A glutamate on an exposed helix marked this site on a DUF7662 domain-containing protein from Bacillaceae, with a largely nonpolar N-terminal stretch nearby. The binder was an antibody Fv. Every structure and binding effect described here was computed by a predictive model, not measured.

Target: MPKISVYLPLSHYLEQQVSAGKSLVKLSFNEIENLIKGELPPTARNNRNWWANSYNEKSRQCSAWLDYNWIKEDVKLKEEYVVFRYKT

Starting design: VH: QVQLVQSGAEMKKPGSSVKVSCKASGGDFSTKAIDWVRQAPGQGLEWMGGILPIDDTTKYAEKFQGRLTITADRATNTAYMELSSLRFEDTAIYYCARTKRSFDFDYVFHYWGQGTLVTVSS VL: DIVMTQSPLSLPVTPGEPASISCRSNQSLLNDDGYNALNWYLQRPGQSPQVLIYFLSFRAPGVPDRFSGSGSGTDFTLKISRVEAEDVGVYYCMQSLQEPVTFGPGTKVDIK

Backbone model:
Amino acid sequence: MPKISVYLPLSHYLEQQVSAGKSLVKLSFNEIENLIKGELPPTARNNRNWWANSYNEKSRQCSAWLDYNWIKEDVKLKEEYVVFRYKT
Amino acid sequence: QVQLVQSGAEMKKPGSSVKVSCKASGGDFSTKAIDWVRQAPGQGLEWMGGILPIDDTTKYAEKFQGRLTITADRATNTAYMELSSLRFEDTAIYYCARTKRSFDFDYVFHYWGQGTLVTVSS
Amino acid sequence: DIVMTQSPLSLPVTPGEPASISCRSNQSLLNDDGYNALNWYLQRPGQSPQVLIYFLSFRAPGVPDRFSGSGSGTDFTLKISRVEAEDVGVYYCMQSLQEPVTFGPGTKVDIK
């Protein structure tokens, strides 16, 4: 069975930013929740490692940006936002 | 940028086999599925199967099971399809296609080869 | 296998006017995560297919916003709000819920 990520709307949003000529995108956690029409897990809100730019067998949420040629550049848990940069 | 370049047109007789290549450039070859889709003259699109090169996981439409083989060569970034026991009905343009998603078959074909015409005639 | 149908099979259009293409599946395309695994491809004359819209309503990069996809379950629609001459070609819906992935028969869009 093909598997679809709940974070697909984030991937799509990032693709559209490239089409608009943007290579750096700041998103609040609330904006991300609006895109996915759901809540971020507590680990996304409380643990920087959730946003890591590396795949592992138990955690592949980074596919949402890495597969689309974006890297998480920064995350600010207290301020509740993440910054993505388009890879050149 | 991702590009898929396929081998040239083939003229084949019934009962023979054809092997079509699809060389990928740009992006990560090993982690992205490559699929094969064909189109008979004046007809629609038909998915045949695909491969995930990193572990050689293959999928085949049941219709082609037994006469279709899909392989990948990670050293040359090239996928292959081989269709045996060719029939007149196998005359078609054969396309390779790739997804953006890693480690999965999601079937959103963002990248397509130029197509390879295979003509089966006596 | 999931059977996909399309209506109409031939759609003559006038540039500047809206167009609509219907696609139906013989079973629900709603997956466990709440996405409809219904995709649209365009094949312009003499060209390879290109993905236009994926998972119901996400436009692929470079696809203009005059294209939109909607529907749910088994009944889906592609709309072109104002047809342009470059929109001619054959439009295929495709389900990606389960293997074998299957395409509709295509809708040929042509200028009147």
């Amino acid at each position: 069975m093909p598997k679809i990520s709940v974070y697909l709307p984030l991937s799509h949003y990032l693709e559209q930013q490239v089409s608009a000529g943007k290579s750096l995108v700041k998103l609040s956690f609330n904006e991300i929740e609006n895109l996915i029409k759901g809540e971020l897990p507590p680990t996304a809100r409380n643990n920087r490692n959730w946003w890591a730019n590396s795949y592992n067998e138990k955690s592949r949420q980074c596919s949402a940006w890495l597969d689309y040629n974006w890297i998480k550049e920064d995350v600010k848990l207290k301020e509740e936002y993440v910054v993505f940069r388009y890879k050149t | 940028q991702v590009q898929l370049v396929q081998s040239g047109a083939e003229m084949k007789k019934p009962g023979s086999s054809v092997k079509v290549s699809c060389k990928a450039s740009g992006g990560d070859f090993s982690t992205k599925a490559i699929d094969w889709v064909r189109q008979a003259p004046g007809q629609g699109l038909e998915w045949m199967g695909g491969i995930l090169p990193i572990d050689d996981t293959t999928k085949y439409a049941e219709k082609f099971q037994g006469r279709l083989t899909i392989t990948a060569d990670r050293a040359t970034n090239t996928a292959y399809m081989e269709l045996s026991s060719l029939r007149f009905e196998d005359t078609a343009i054969y396309y390779c296609a790739r997804t953006k998603r890693s480690f999965d078959f999601d079937y959103v074909f963002h990248y397509w080869g130029q197509g390879t015409l295979v003509t089966v005639s006596s | 296998d999931i059977v996909m149908t399309q209506s109409p099979l031939s759609l003559p259009v006038t540039p500047g006017e809206p167009a609509s293409i219907s696609c139906r599946s013989n079973q629900s395309l709603l997956n466990d995560d709440g996405y409809n695994a219904l995709n649209w491809y365009l094949q312009r004359p003499g060209q390879s297919p290109q993905v236009l819209i994926y998972f119901l309503s996400f436009r692929a990069p470079g696809v203009p916003d005059r294209f939109s996809g909607s529907g749910s379950g088994t009944d889906f629609t592609l709309k072109i709000s104002r047809v342009e001459a470059e929109d001619v070609g054959v439009y295929y819906c495709m389900q990606s819920l389960q293997e074998p992935v299957t395409f509709g028969p295509g809708t040929k869009v042509d200028i009147k």

H: and L: mark the binder's heavy and light chains, target residues have no prefix, and numbering is sequential along each chain. Initially, H:K100 paired with that glutamate, E15, and H:K32 with D67, while light-chain aromatics covered I4, L8, P9 and H12.

## Step 1

The variant with H:K100P, H:R101P, L:Y35F and L:F58I was predicted to bind far more weakly than the starting design. It could not be placed reliably. Proline removed the charge facing E15, and adjacent prolines may have distorted CDR-H3.

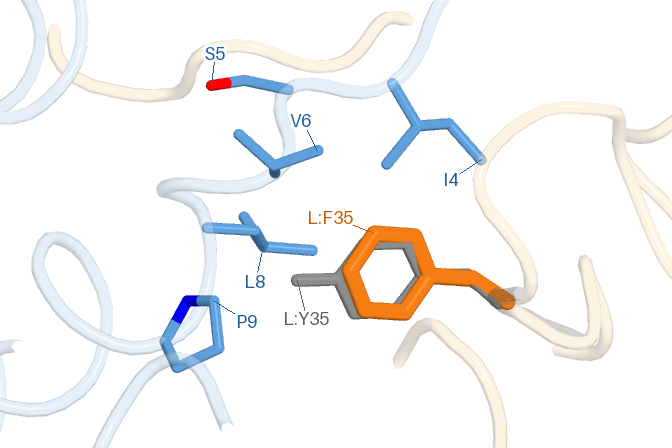
L:Y35F overlaid on the earlier pose near I4, V6 and P9, with the old side chain gray, the new orange and target residues blue. The close-ups each come from a single predicted structure, whose polar contacts are dashed; the text follows the consensus of the predictions, so the two can differ.

## Step 2

Predicted affinity after H:Y107L and L:F58S was greatly reduced. The pose was uncertain, but losing the rings that had covered P2 and L8, P9 and H12 was a plausible cause.

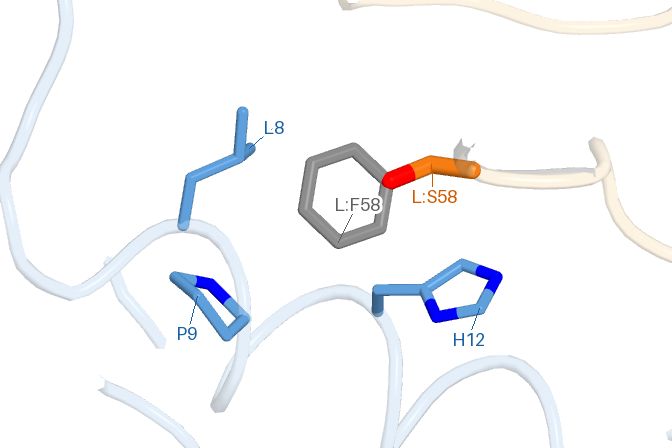
L:F58S overlaid on the earlier pose near L8, P9 and H12.

## Step 3

Following H:K32R, H:R101S, L:D33P and L:S96D, computed affinity fell sharply relative to the current lead. H:K32 had paired with D67 and L:D33 had rested on V6, but without a trustworthy new pose the cause remained open.

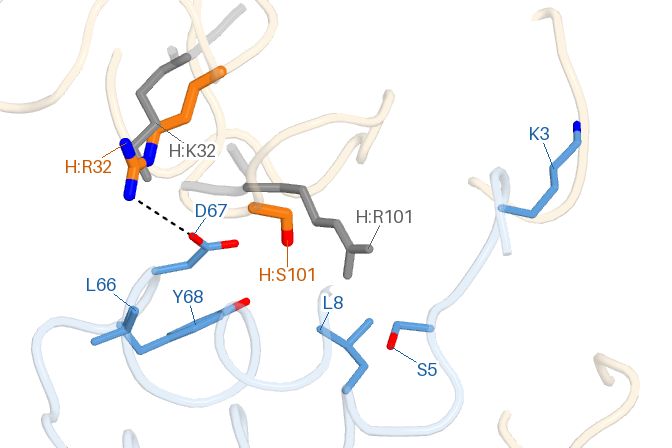
H:R101S and H:K32R near K3, S5 and D67.

## Step 4

With L:Y35F, L:Y54K and L:F55Y, modelled binding was stronger, and this variant became the current lead. At framework position L:54, a hydrogen bond to E15 became a salt bridge. L:F35 gave up the hydrogen bond to the V6 backbone but added packing against V6 and L8, while L:Y55 still covered I4 and L8. Charge pairing and nonpolar contact may both have helped.

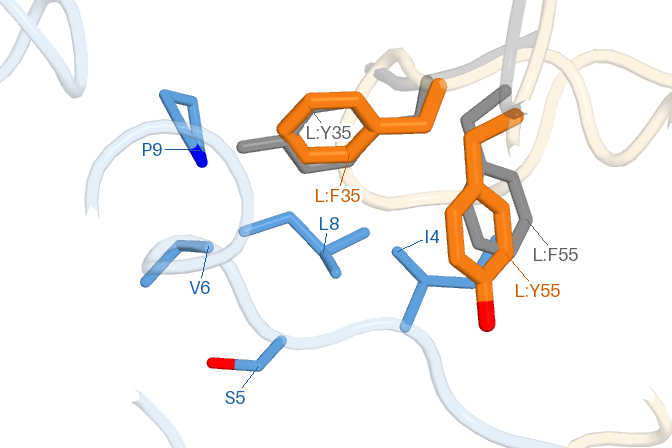
L:Y35F and L:F55Y near I4, V6, L8 and P9.

## Step 5

Expected affinity after H:S102M, H:F103Y, L:F58H and L:L97P was much lower. No dependable pose emerged. Methionine lacked the hydroxyl of H:S102, a hydrogen-bond partner of target Y55 and D67, which perhaps contributed.

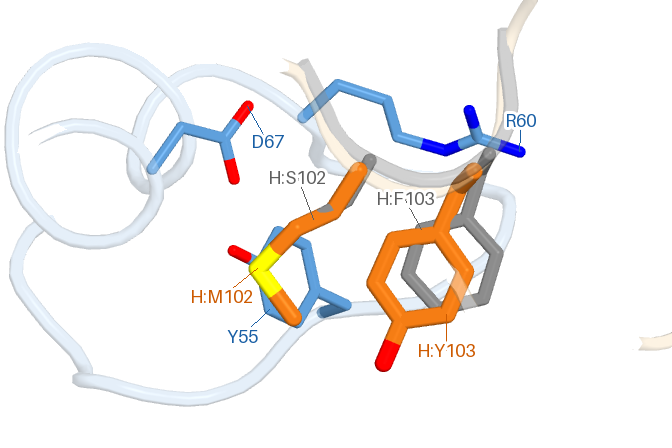
H:S102M and H:F103Y overlaid on the earlier pose near target Y55, R60 and D67.

## Step 6

Following H:F103L, H:Y107R, L:D33I and L:Y55E, predicted affinity decreased steeply. The binder's placement was unresolved, though charged groups probably suited nonpolar P2, I4 and L8 less well than the tyrosines had.

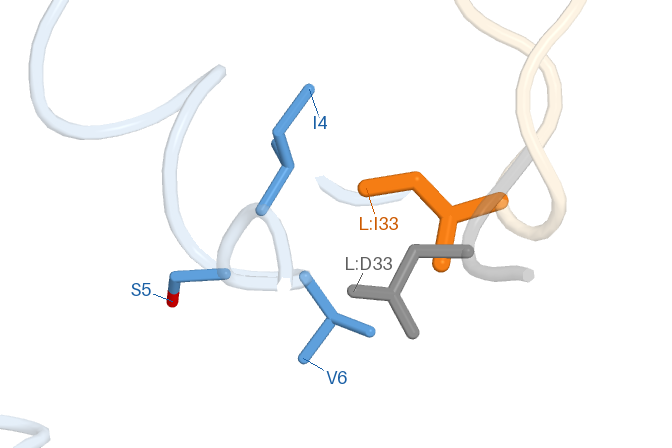
L:D33I near I4, S5 and V6.

## Step 7

The H:F103W and L:F58V variant had far weaker modelled binding than the current lead. Its pose was doubtful. Tryptophan may have crowded target Y55 and R60, or valine may have fallen short of H12.

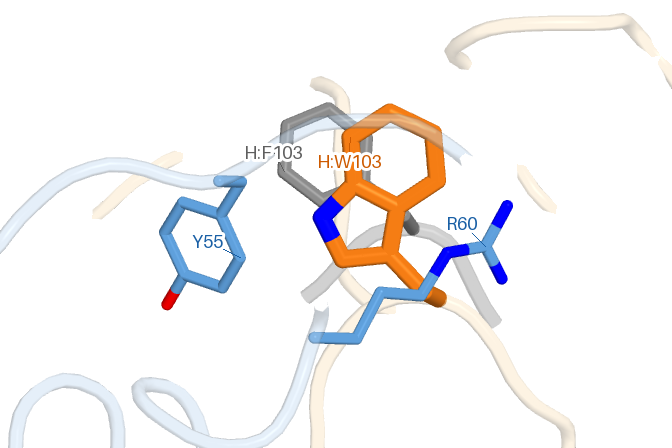
H:F103W near target Y55 and R60.

## Step 8

After H:K100V, H:F103D, L:S96Y and L:Q98N, computed affinity was reduced. H:V100 still touched Y68 but could not pair with E15, and L:F35 lost P9. H:D103 replaced packing against R60 with a salt bridge, which apparently did not compensate.

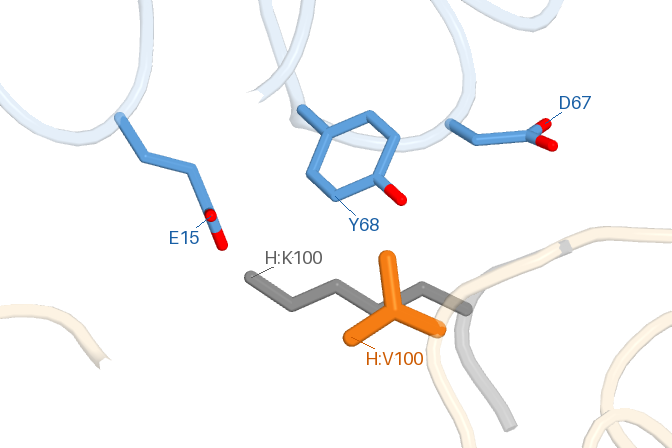
H:K100V near E15, D67 and Y68.

## Step 9

Following H:F105M, H:H110E, L:D33I and L:S57D, predicted affinity increased, and all four mutations were carried forward. In CDR-L1, L:I33 reached I4 as well as V6, plausibly matching them better than aspartate had. H:R101 also gained a hydrogen bond to S63. H:M105 and L:D57 made no lasting contact, and H:E110 brought a like charge near E15, so not every mutation necessarily helped.

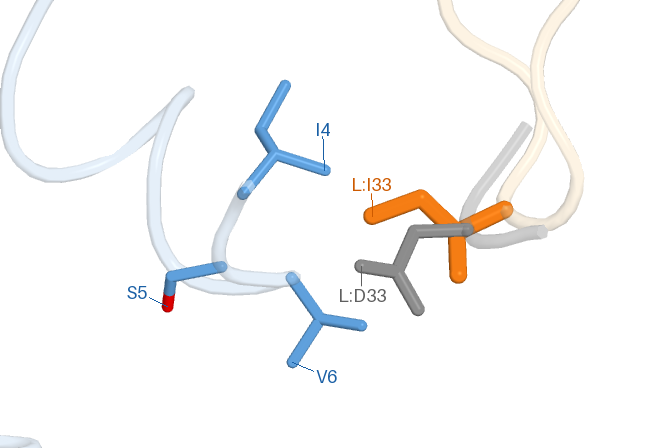
L:D33I near I4, S5 and V6.

## Step 10

With H:S102G and H:F103I, binding was predicted to be weaker than the current lead's. These CDR-H3 positions lost their hold on target Y55, R60 and D67. A new salt bridge from H:R101 to D67 seemed insufficient to replace it.

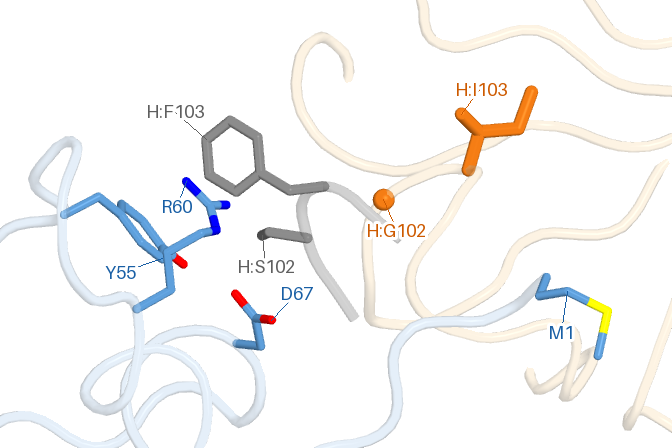
H:S102G and H:F103I near target Y55, R60 and D67.

## Step 11

Modelled affinity after H:K32H, L:F35Y and L:Y55P was lower. Histidine, shorter than lysine and mostly neutral, lost the D67 salt bridge, a likely cost. L:Y35 traded P9 for L8, and L:P55 left I4 while gaining a backbone hydrogen bond to H12.

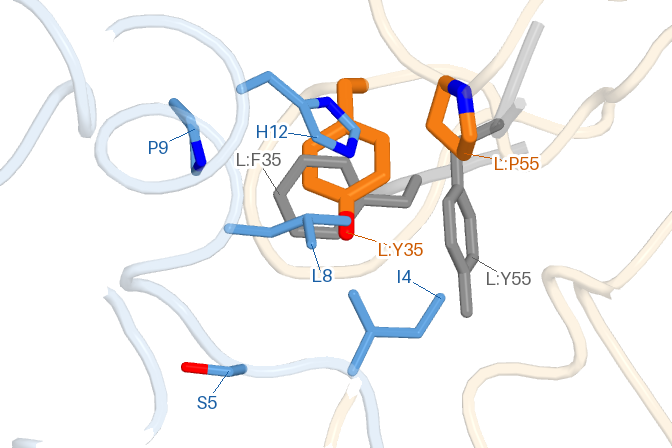
L:F35Y and L:Y55P near I4, L8, P9 and H12.

## Step 12

Following H:S102G, H:D106E and L:F58W, expected affinity was roughly maintained, and the current lead stayed. L:W58 covered L8, P9 and H12 as phenylalanine had, and H:G102 kept the backbone hydrogen bond to D67. This tolerance of glycine hinted that H:F103I had mattered in step 10.

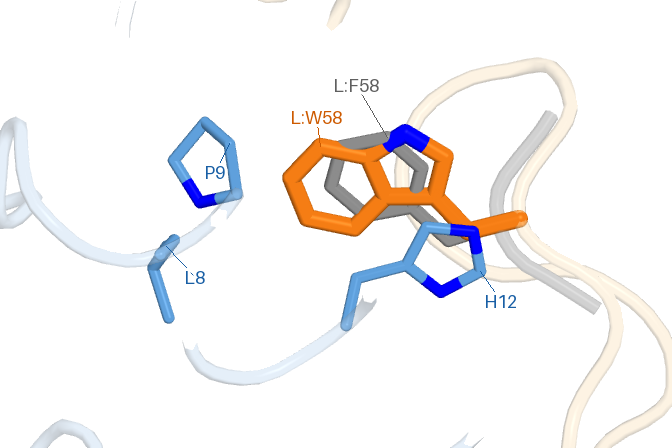
L:F58W near L8, P9 and H12.

## Step 13

The H:D104P and L:E99L variant was predicted to bind more strongly and became the current lead. Where aspartate had only grazed K3, H:P104 lay against K3, I4 and S5. In CDR-L3, L:L99 met P2, whereas glutamate had lacked a steady partner. H:R101 moved its hydrogen bonding from S63 to S5 and S11, and H:S102 let go of target Y55. Fuller nonpolar coverage of the N-terminal stretch probably explained the gain.

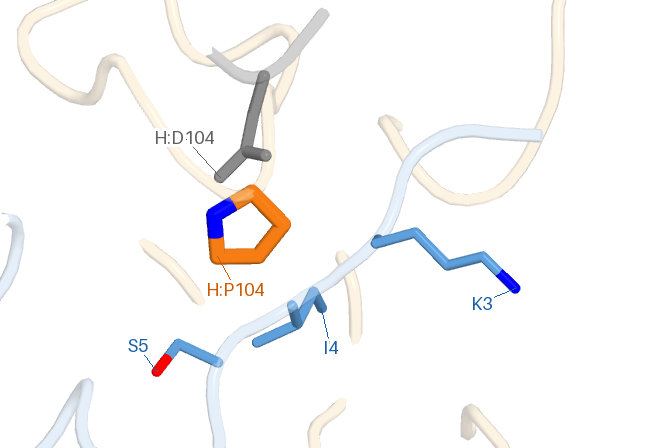
H:D104P near K3, I4 and S5, with the old binder overlaid on the new pose.

## Step 14

After H:Y107M, L:I33Y, L:R59S and L:S96Y, computed affinity was greatly reduced. H:M107 lost P2, and bulky L:Y33 met P2 and S5 instead of I4 and V6. H:R101 also lost S5 and A64, suggesting a wider disturbance of the fit.

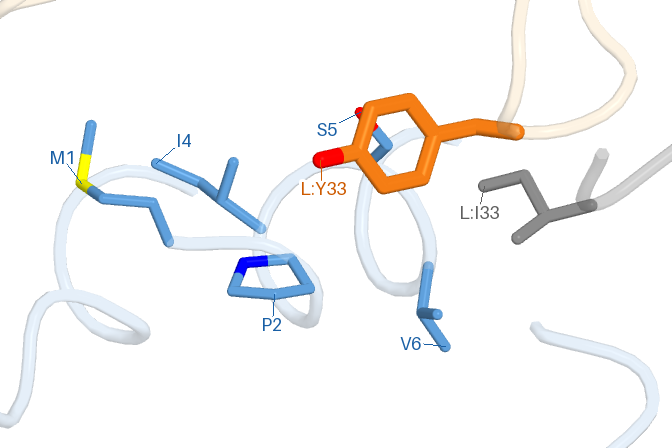
L:I33Y near P2, I4, S5 and V6.

## Step 15

Following H:R101F and L:Y55R, predicted affinity dropped far below the current lead's. The model settled on no reliable arrangement. Phenylalanine could not supply arginine's hydrogen bonds to S5, S11 and Y68, and a charge beside I4 and L8 was probably unfavorable.

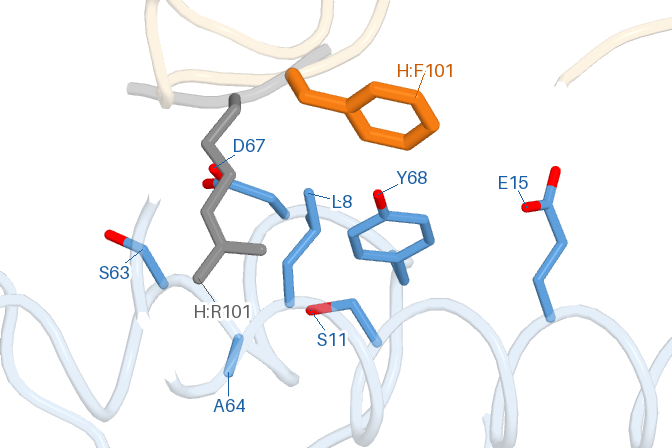
H:R101F near S11, A64 and Y68.

## Step 16

With H:R101H, H:P104R, L:F35Y and L:F58L, modelled binding was far weaker. H:H101 retained only Y68, H:R104 merely brushed P2 and K3, L:Y35 left I4 and P9, and L:L58 kept only H12. The damage appeared to be spread across both chains.

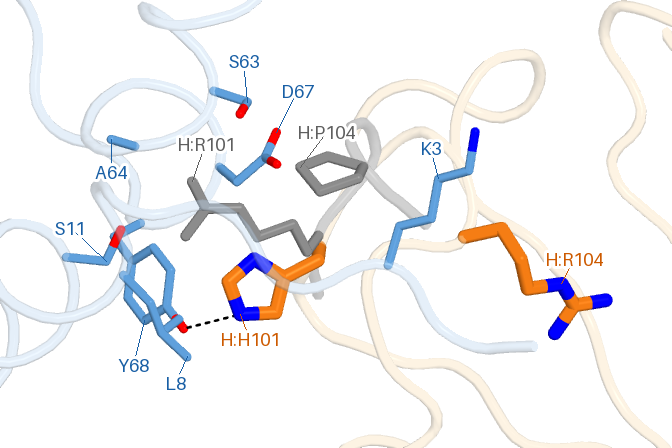
H:R101H and H:P104R near K3, S11, A64 and Y68.

## What the predictions favored

The best design came from step 13 and carried H:D104P, H:F105M, H:H110E, L:D33I, L:Y35F, L:Y54K, L:F55Y, L:S57D and L:E99L. Its interface was confidently modelled, and its predicted binding was far stronger than at the start.

Final design: VH: QVQLVQSGAEMKKPGSSVKVSCKASGGDFSTKAIDWVRQAPGQGLEWMGGILPIDDTTKYAEKFQGRLTITADRATNTAYMELSSLRFEDTAIYYCARTKRSFPMDYVFEYWGQGTLVTVSS VL: DIVMTQSPLSLPVTPGEPASISCRSNQSLLNDIGFNALNWYLQRPGQSPQVLIKYLDFRAPGVPDRFSGSGSGTDFTLKISRVEAEDVGVYYCMQSLQLPVTFGPGTKVDIK

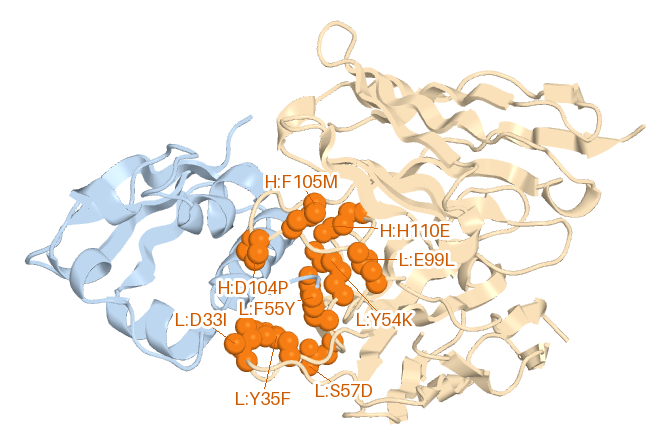
The whole final complex, with the target pale blue, the binder pale orange and mutated side chains as orange spheres.

Because mutations always came in groups, each position's preference remained an inference. Around the target's acids, the predictions favored lysines: H:K100 and L:K54 at E15, and H:K32 at D67. They also favored the long, hydrogen-bonding H:R101 among S5, S11 and Y68, and H:F103 against R60. At H:102, a small residue with a backbone bond to D67 seemed sufficient.

From P2 to H12, they favored nonpolar coverage by H:P104, L:I33 and L:L99, together with the rings of H:Y107, L:F35 and L:Y55, and phenylalanine or tryptophan at L:58. The changes to avoid were those recurring in variants with weaker predicted binding: replacing H:K32, H:K100, H:R101 or H:F103, shrinking L:F58 or H:Y107, and placing charges against the nonpolar stretch.